Q: A phenylalanine on a loop of the target touches two helices of an 80-residue minibinder. The target is an Imm32 family immunity protein from Micromonosporaceae, possibly one domain of it.

Target: MDELRHCRLSVDNGELQLAGPPSALRALSQYLRRPAETWNVAITNGSVSQEVSSGPLLVSLRGVTTLHFSGGRQFLDIVWDALDGVAEQAMTADDRSINRHQHIEYFPGDEYRSPDSVPLVIVADWPE

Starting binder: MSLEEAEEEIVELARKIKEHDVNLDPFDIRLIEEMYEKYIRYKFSGEASEEEVVAAAKQLMRVLLFLLLRHLRFVARHSR

This is the structural model for those sequences.
């Protein structure tokens, strides 16, 4: 619960950044994998919400401060795995001078991500 | 750009992606695999025109370049 309060959402030049220390990213992944009671989860400066659908992965900003994921389960798994993977990469890295990160962004010709998605980067950082 | 030039650039971009430890999500990986498979099929099938082979190679090159530049821009913005 307190772990999620270290996740932060920012928007810069049309790109969404979801950042936090490794434990916060893993906690968020755990919440998003849960059934319906975890569809809207508060974070430091907003919330994360999720909807299982039949379509490709859609990443959107709803309202001012809600990062929303929707899509078929096989596509949402990619987001959950990215959160865990970036966290694991950061925990095992020798060099903390470069934040570990994973982009999730549509590329033309992509059948897995919706072209309506906003670009997202998931960042593992360390509190200073 | 010639086919040979595109092929050389593909190899160099793939090397740089590995060298920089660029994180690719499973969607990125599938896209690369699909474009690579199409390019290989076109190059060796005898059923694709030279223009089609070049176009497939260029598309693969552009995906790799996009992924690499996106990573490098992020690193540059967040250097310490």
């Amino acid at each position: 619960m307190d772990e999620l309060r270290h996740c932060r959402l920012s928007v810069d030049n049309g790109e969404l950044q979801l950042a936090g220390p490794p434990s916060a990213l893993r906690a968020l992944s755990q919440y998003l994998r849960r059934p319906a009671e975890t569809w809207n989860v508060a974070i430091t400066n907003g919330s994360v919400s999720q909807e299982v659908s039949s379509g490709p992965l859609l990443v959107s900003l709803r309202g001012v401060t809600t990062l929303h994921f929707s899509g078929g389960r096989q596509f949402l798994d990619i987001v959950w795995d990215a959160l865990d993977g970036v966290a694991e990469q950061a925990m095992t890295a020798d060099d903390r001078s470069i934040n570990r990160h994973q982009h999730i962004e549509y590329f033309p010709g992509d059948e897995y991500r919706s072209p309506d998605s906003v670009p997202l980067v998931i960042v593992a950082d360390w509190p200073e | 750009m010639s086919l040979e030039e595109a092929e050389e650039e593909i190899v160099e971009l793939a090397r740089k992606i590995k060298e920089h430890d660029v994180n690719l999500d499973p969607f990125d990986i599938r896209l690369i695999e699909e474009m690579y498979e199409k390019y290989i099929r076109y190059k060796f099938s005898g059923e694709a025109s030279e223009e089609e082979v070049v176009a497939a190679a260029k598309q693969l090159m552009r995906v790799l370049l996009f992924l690499l530049l996106r990573h490098l821009r992020f690193v540059a913005r967040h250097s310490r």

What surrounds that phenylalanine?

A: It is the target's F107, in a loop that also carries E105, Y112 and R113. Nearby are the target's strand residues H101 to H103, V121 and V123, and its helical F75, I78 and Q89. Every structure and binding effect here is computed, and nothing is measured. Each mutant is compared with the template, the best design so far, and edits are always in the binder.

Q: What does E34->N/R70->N do?

A: Predicted affinity falls. In helix 2, N34 hardly reaches the target's Y112, to which E34 hydrogen-bonds. In helix 3, N70 keeps contact with the target's H103 but trades a salt bridge to E105 for a hydrogen bond. Either shortened side chain could be responsible.

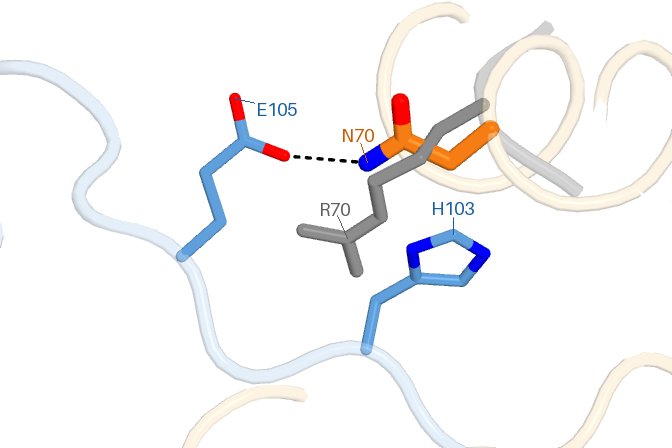
R70->N beside the target's H103 and E105, with the old side chain gray, the new one orange and target residues blue. In every panel, a dashed line is a polar contact in that particular model; the text counts only contacts that most of the models share.

Q: And N23->S/R70->I?

A: This is a much poorer predicted binder, with no reliable placement on the target. The template's loop residue N23 hydrogen-bonds to the target's Q89 and H101 backbone. Serine is shorter, and isoleucine cannot replace R70's salt bridge, so two polar anchors may weaken together.

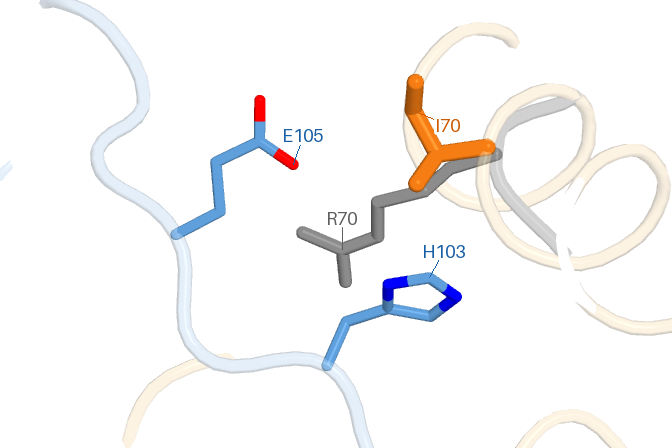
R70->I laid onto the earlier pose, with the target's H103 and E105.

Q: How does F74->M/R77->Q fare?

A: Predicted affinity drops sharply, and the docking is uncertain. In the template's helix 3, F74 lies against the target's H101, H103, V121 and V123, while R77 pairs with its E15. Losing both a flat ring and a charge plausibly loosens this end.

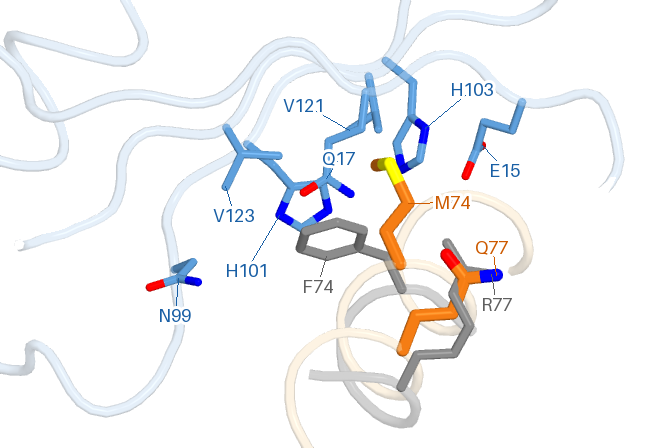
F74->M/R77->Q laid onto the earlier pose, with the target's E15, H101, H103, V121 and V123.

Q: What about D21->N/F27->D?

A: It is predicted to destabilize the complex severely, leaving no trustworthy pose. Loop residue D21 originally hydrogen-bonds to the target's Q89, and F27 in helix 2 nestles among its F75, I78, Y112 and R113. A small acid seems ill suited to that largely hydrophobic patch, though N21 may contribute.

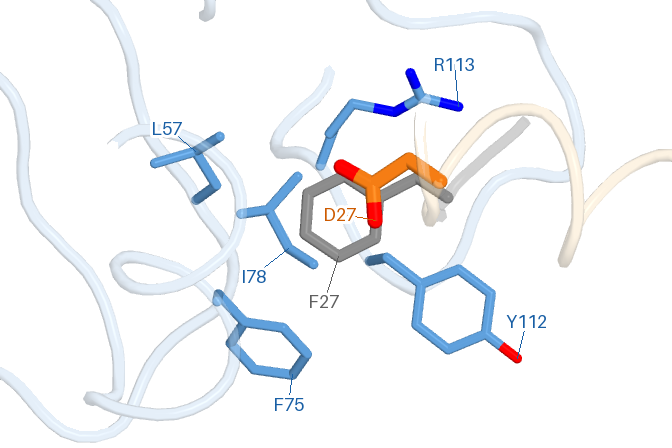
F27->D laid onto the earlier pose, with the target's F75, I78, Y112 and R113.

Q: And E9->A/F27->R?

A: Predicted affinity rises, and this becomes the template. R27 still lies against the target's I78 and Y112 and adds a salt bridge to D81; its long stem may stand in for the ring. The binder's D25 loses its salt bridge to the target's R113. Position 9, in helix 1, has no lasting target contact either way, but an indirect effect remains possible.

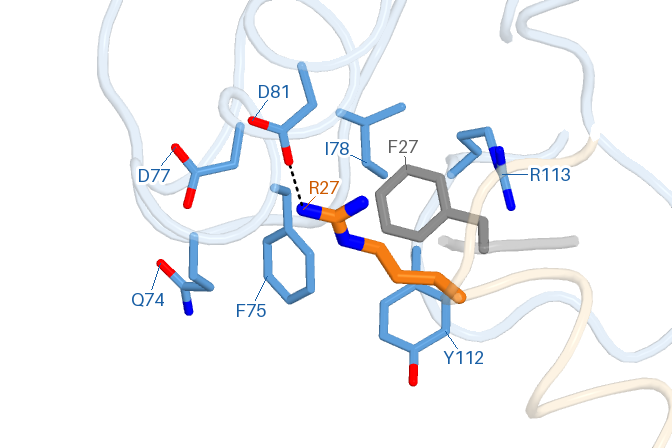
F27->R with the target's I78, D81 and Y112.

Q: What comes of N23->S/R30->K?

A: The pair is predicted to be harmful. S23 keeps the hydrogen bond to the target's Q89 but loses the H101 backbone and Q102. Either residue at 30, in helix 2, only grazes the target's Y112, so the visible loss is at 23.

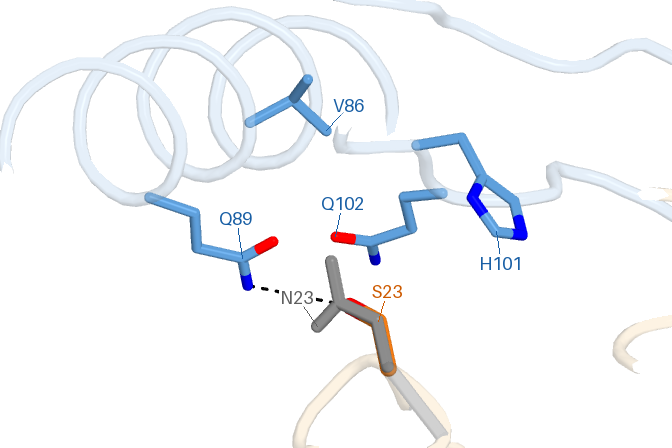
N23->S with the target's Q89, H101 and Q102.

Q: How about D25->V/L31->F?

A: Predicted affinity is lower. In the loop, V25 gains contact with the target's A82 and a backbone hydrogen bond to Q102. In helix 2, F31 keeps the target's F107 and D110 and adds G109, but leaves E111 and Y112. The binder's R27 also loses its salt bridge, suggesting that the new contacts come with an unfavorable shift.

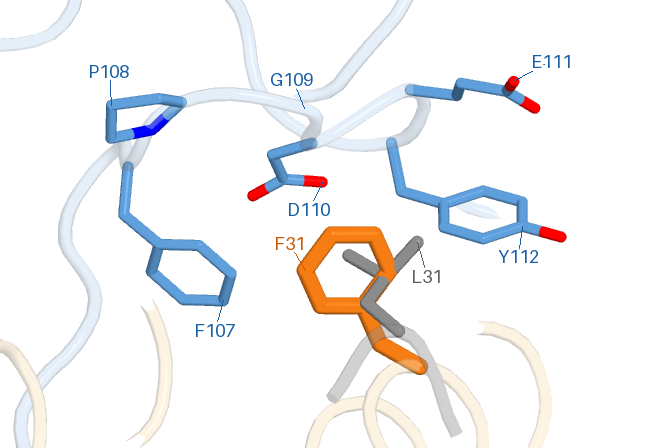
L31->F with the target's F107, G109, D110, E111 and Y112.

Q: And D25->N/F74->W?

A: This is a better predicted binder and the new template. Where D25 only brushes the target's I78 and Q102, N25 hydrogen-bonds to the I78 backbone and to Q102; an amide can donate bonds that a carboxylate cannot. W74 covers the same target residues as F74 with a broader ring. Either edit could supply the gain, which comes despite the binder's N23 losing its bond to the target's H101.

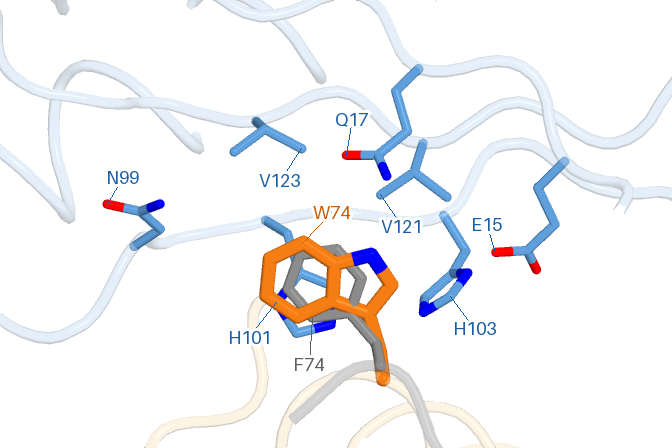
F74->W with the target's H101, H103, V121 and V123.

Q: What does R27->F/L67->M do?

A: It is predicted to stabilize the complex, so both edits join A9, N25 and W74 in the template. Giving up arginine's polar links to the target's Q74 and D77, F27 sits among L57, F75, I78, Y112 and R113. The binder's N23 regains the target's H101 backbone, and N25 bonds to that of H103. Position 67, in helix 3, makes no consistent target contact before or after. Since each swap between F27 and R27 comes with another edit, neither residue is shown to be superior alone.

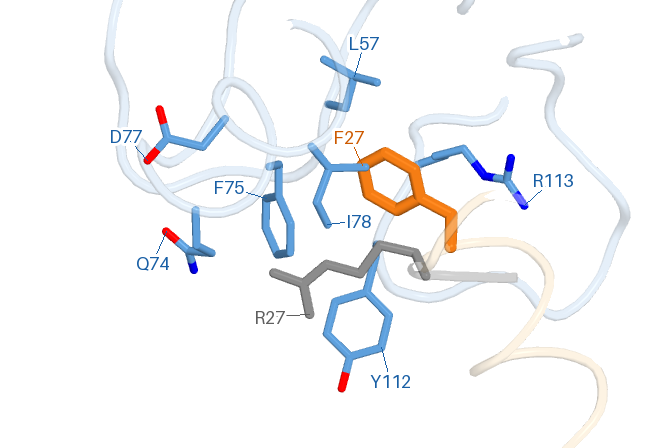
R27->F with the target's L57, F75, I78, Y112 and R113.

Q: What about F66->L/R70->I?

A: Predicted affinity falls steeply. In helix 3, L66 keeps the target's F107 but exchanges E105 for P108. I70 touches the target's H103, E105 and F107, yet R70's backbone hydrogen bond to H103 disappears, as does N25's bond there. Hydrophobic contact apparently does not make up for these losses.

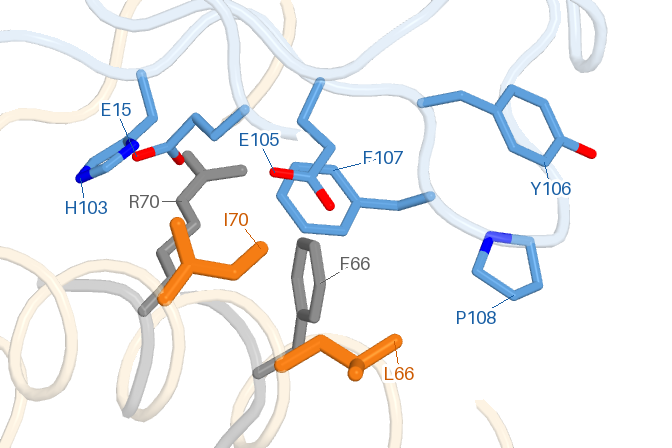
F66->L/R70->I with the target's H103, E105, F107 and P108.

Q: And N23->S/R73->Y?

A: The mutant is a poorer predicted binder. Y73, in helix 3, adds a hydrogen bond to the target's N13 where R73 has no regular partner. However, S23 misses the target's H101 backbone and R70 loses its backbone bond to H103, which may outweigh that addition.

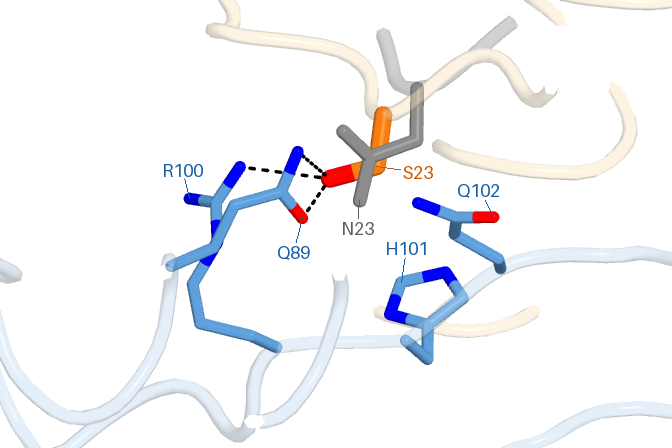
N23->S with the target's Q89, H101 and Q102.

Q: How does F27->W/D28->Q fare?

A: Predicted affinity is far lower, and no dependable pose emerges. Tryptophan may be too bulky for F27's niche, while neutral glutamine cannot form the salt bridge that D28, in helix 2, makes with the target's R113.

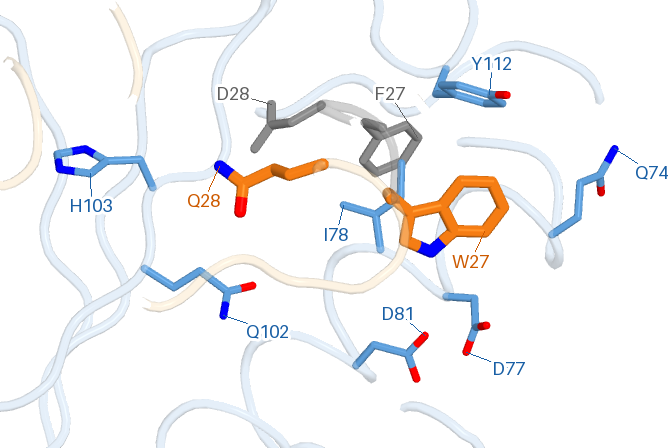
F27->W/D28->Q with the target's I78, Q102, H103 and Y112.

Q: What comes of N23->S/F66->L?

A: It is predicted to be very harmful. S23 again lacks the bond to the target's H101, and L66 keeps F107 but loses E105. The binder's M35 also leaves the target's F107. Both mutants containing L66 suffer heavily, hinting that the ring matters, though neither isolates it.

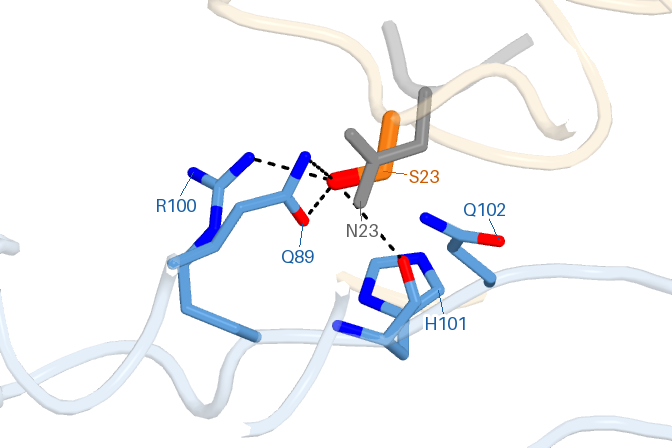
N23->S with the target's Q89, R100, H101 and Q102.

Q: And N23->S/R30->K on the present template?

A: Predicted affinity falls. S23 holds only the target's Q89. Here R30 hydrogen-bonds to the target's Y112, whereas K30 merely rests against it. A new salt bridge from the binder's D21 to the target's R100 seems not to compensate.

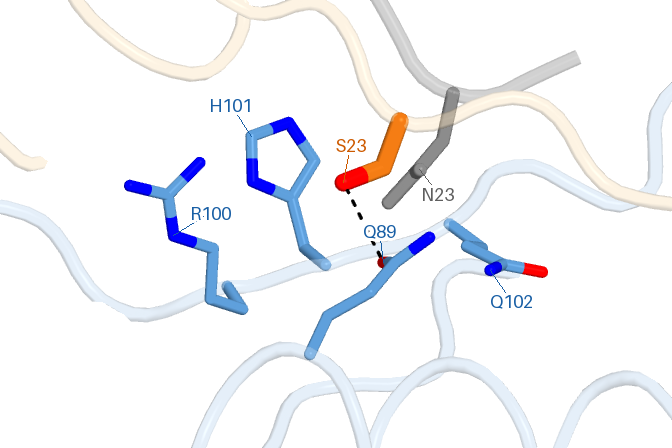
N23->S with the target's Q89, R100, H101 and Q102.

Q: What does N23->Y/L31->A do?

A: It is predicted to destabilize the complex greatly. Y23 lies against the target's G85, Q89 and Q102 without either of asparagine's hydrogen bonds. A31 touches the target's F107 and Y112, but with only a methyl group, and loses D110. The cause could be lost polar anchoring, thinner packing or both.

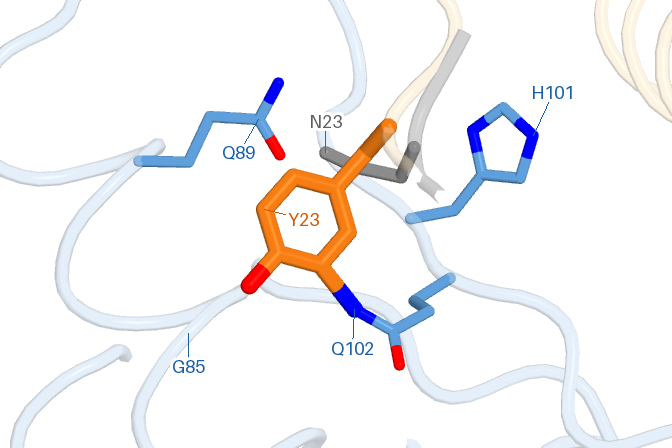
N23->Y with the target's G85, Q89, H101 and Q102.

Q: How about N25->D/R30->E?

A: This is a far poorer predicted binder. D25 gains a salt bridge to the target's R113 but gives up the H103 backbone bond, while E30 still hydrogen-bonds to Y112. The contacts hardly explain so large a drop; added negative charge near the target's D110 and E111 is one possibility.

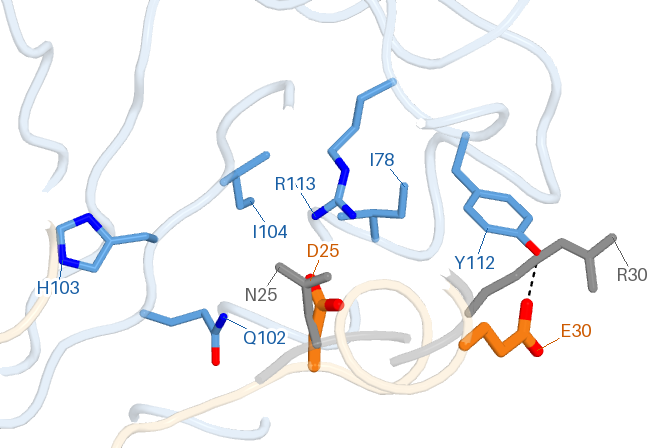
N25->D/R30->E with the target's H103, Y112 and R113.

Q: And D28->W/L31->F?

A: Predicted affinity is much lower. W28 leans on the target's R113 in place of a salt bridge, and F31 keeps D110 but loses F107. The binder's N23 and N25 also lose their bonds to the target's backbone, suggesting that the added bulk displaces the binder.

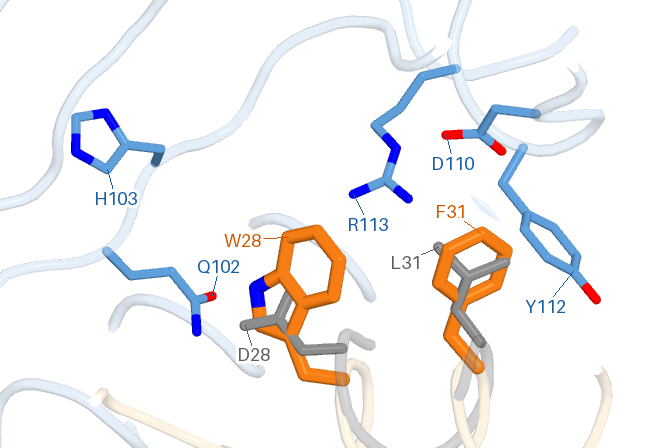
D28->W/L31->F, with the old binder laid onto the new pose, near the target's D110, Y112 and R113.

Q: Which design is best overall?

A: The template carrying E9->A/D25->N/L67->M/F74->W, with F27 restored. Its predicted affinity is far higher than the starting binder's, and its interface is modelled with confidence.

Final binder: MSLEEAEEAIVELARKIKEHDVNLNPFDIRLIEEMYEKYIRYKFSGEASEEEVVAAAKQLMRVLLFMLLRHLRWVARHSR

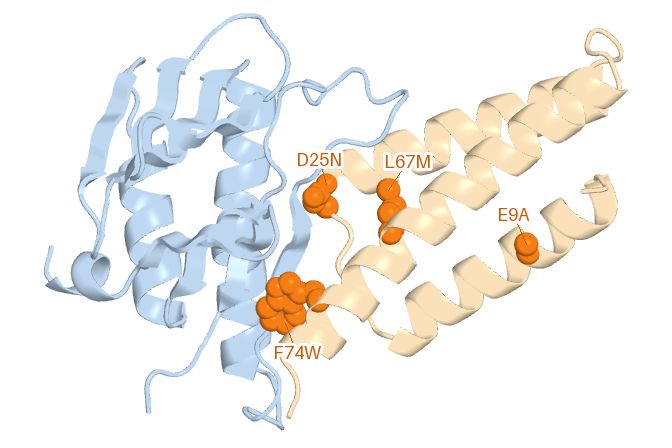
The whole final complex, target pale blue and binder pale orange, with side chains that differ from the start as orange spheres.

Q: What does this target want from a binder?

A: With edits always paired, preferences at single positions are inferences. The predictions favor small amides in the binder's loop, with N23 bonding to the target's Q89 and H101 backbone, and N25 to its H103 backbone.

They also favor hydrophobic cover on three patches. The binder's F27 sits by the target's F75, I78 and Y112, where arginine is also workable. The binder's L31, M35, V63 and F66 gather around the target's F107. A large aromatic at binder position 74, tryptophan in the best design, spans the target's H101, H103, V121 and V123.

Around these, the favored design pairs its D28 with the target's R113, R30 with Y112, R70 with H103, and R77 with E15.

The predictions disfavor mutants with serine or tyrosine at 23, aspartate or tryptophan at 27, a neutral residue at 28, phenylalanine or alanine at 31, leucine at 66, or asparagine or isoleucine at 70, as well as acids at both 25 and 30, or losing the ring at 74 together with the charge at 77.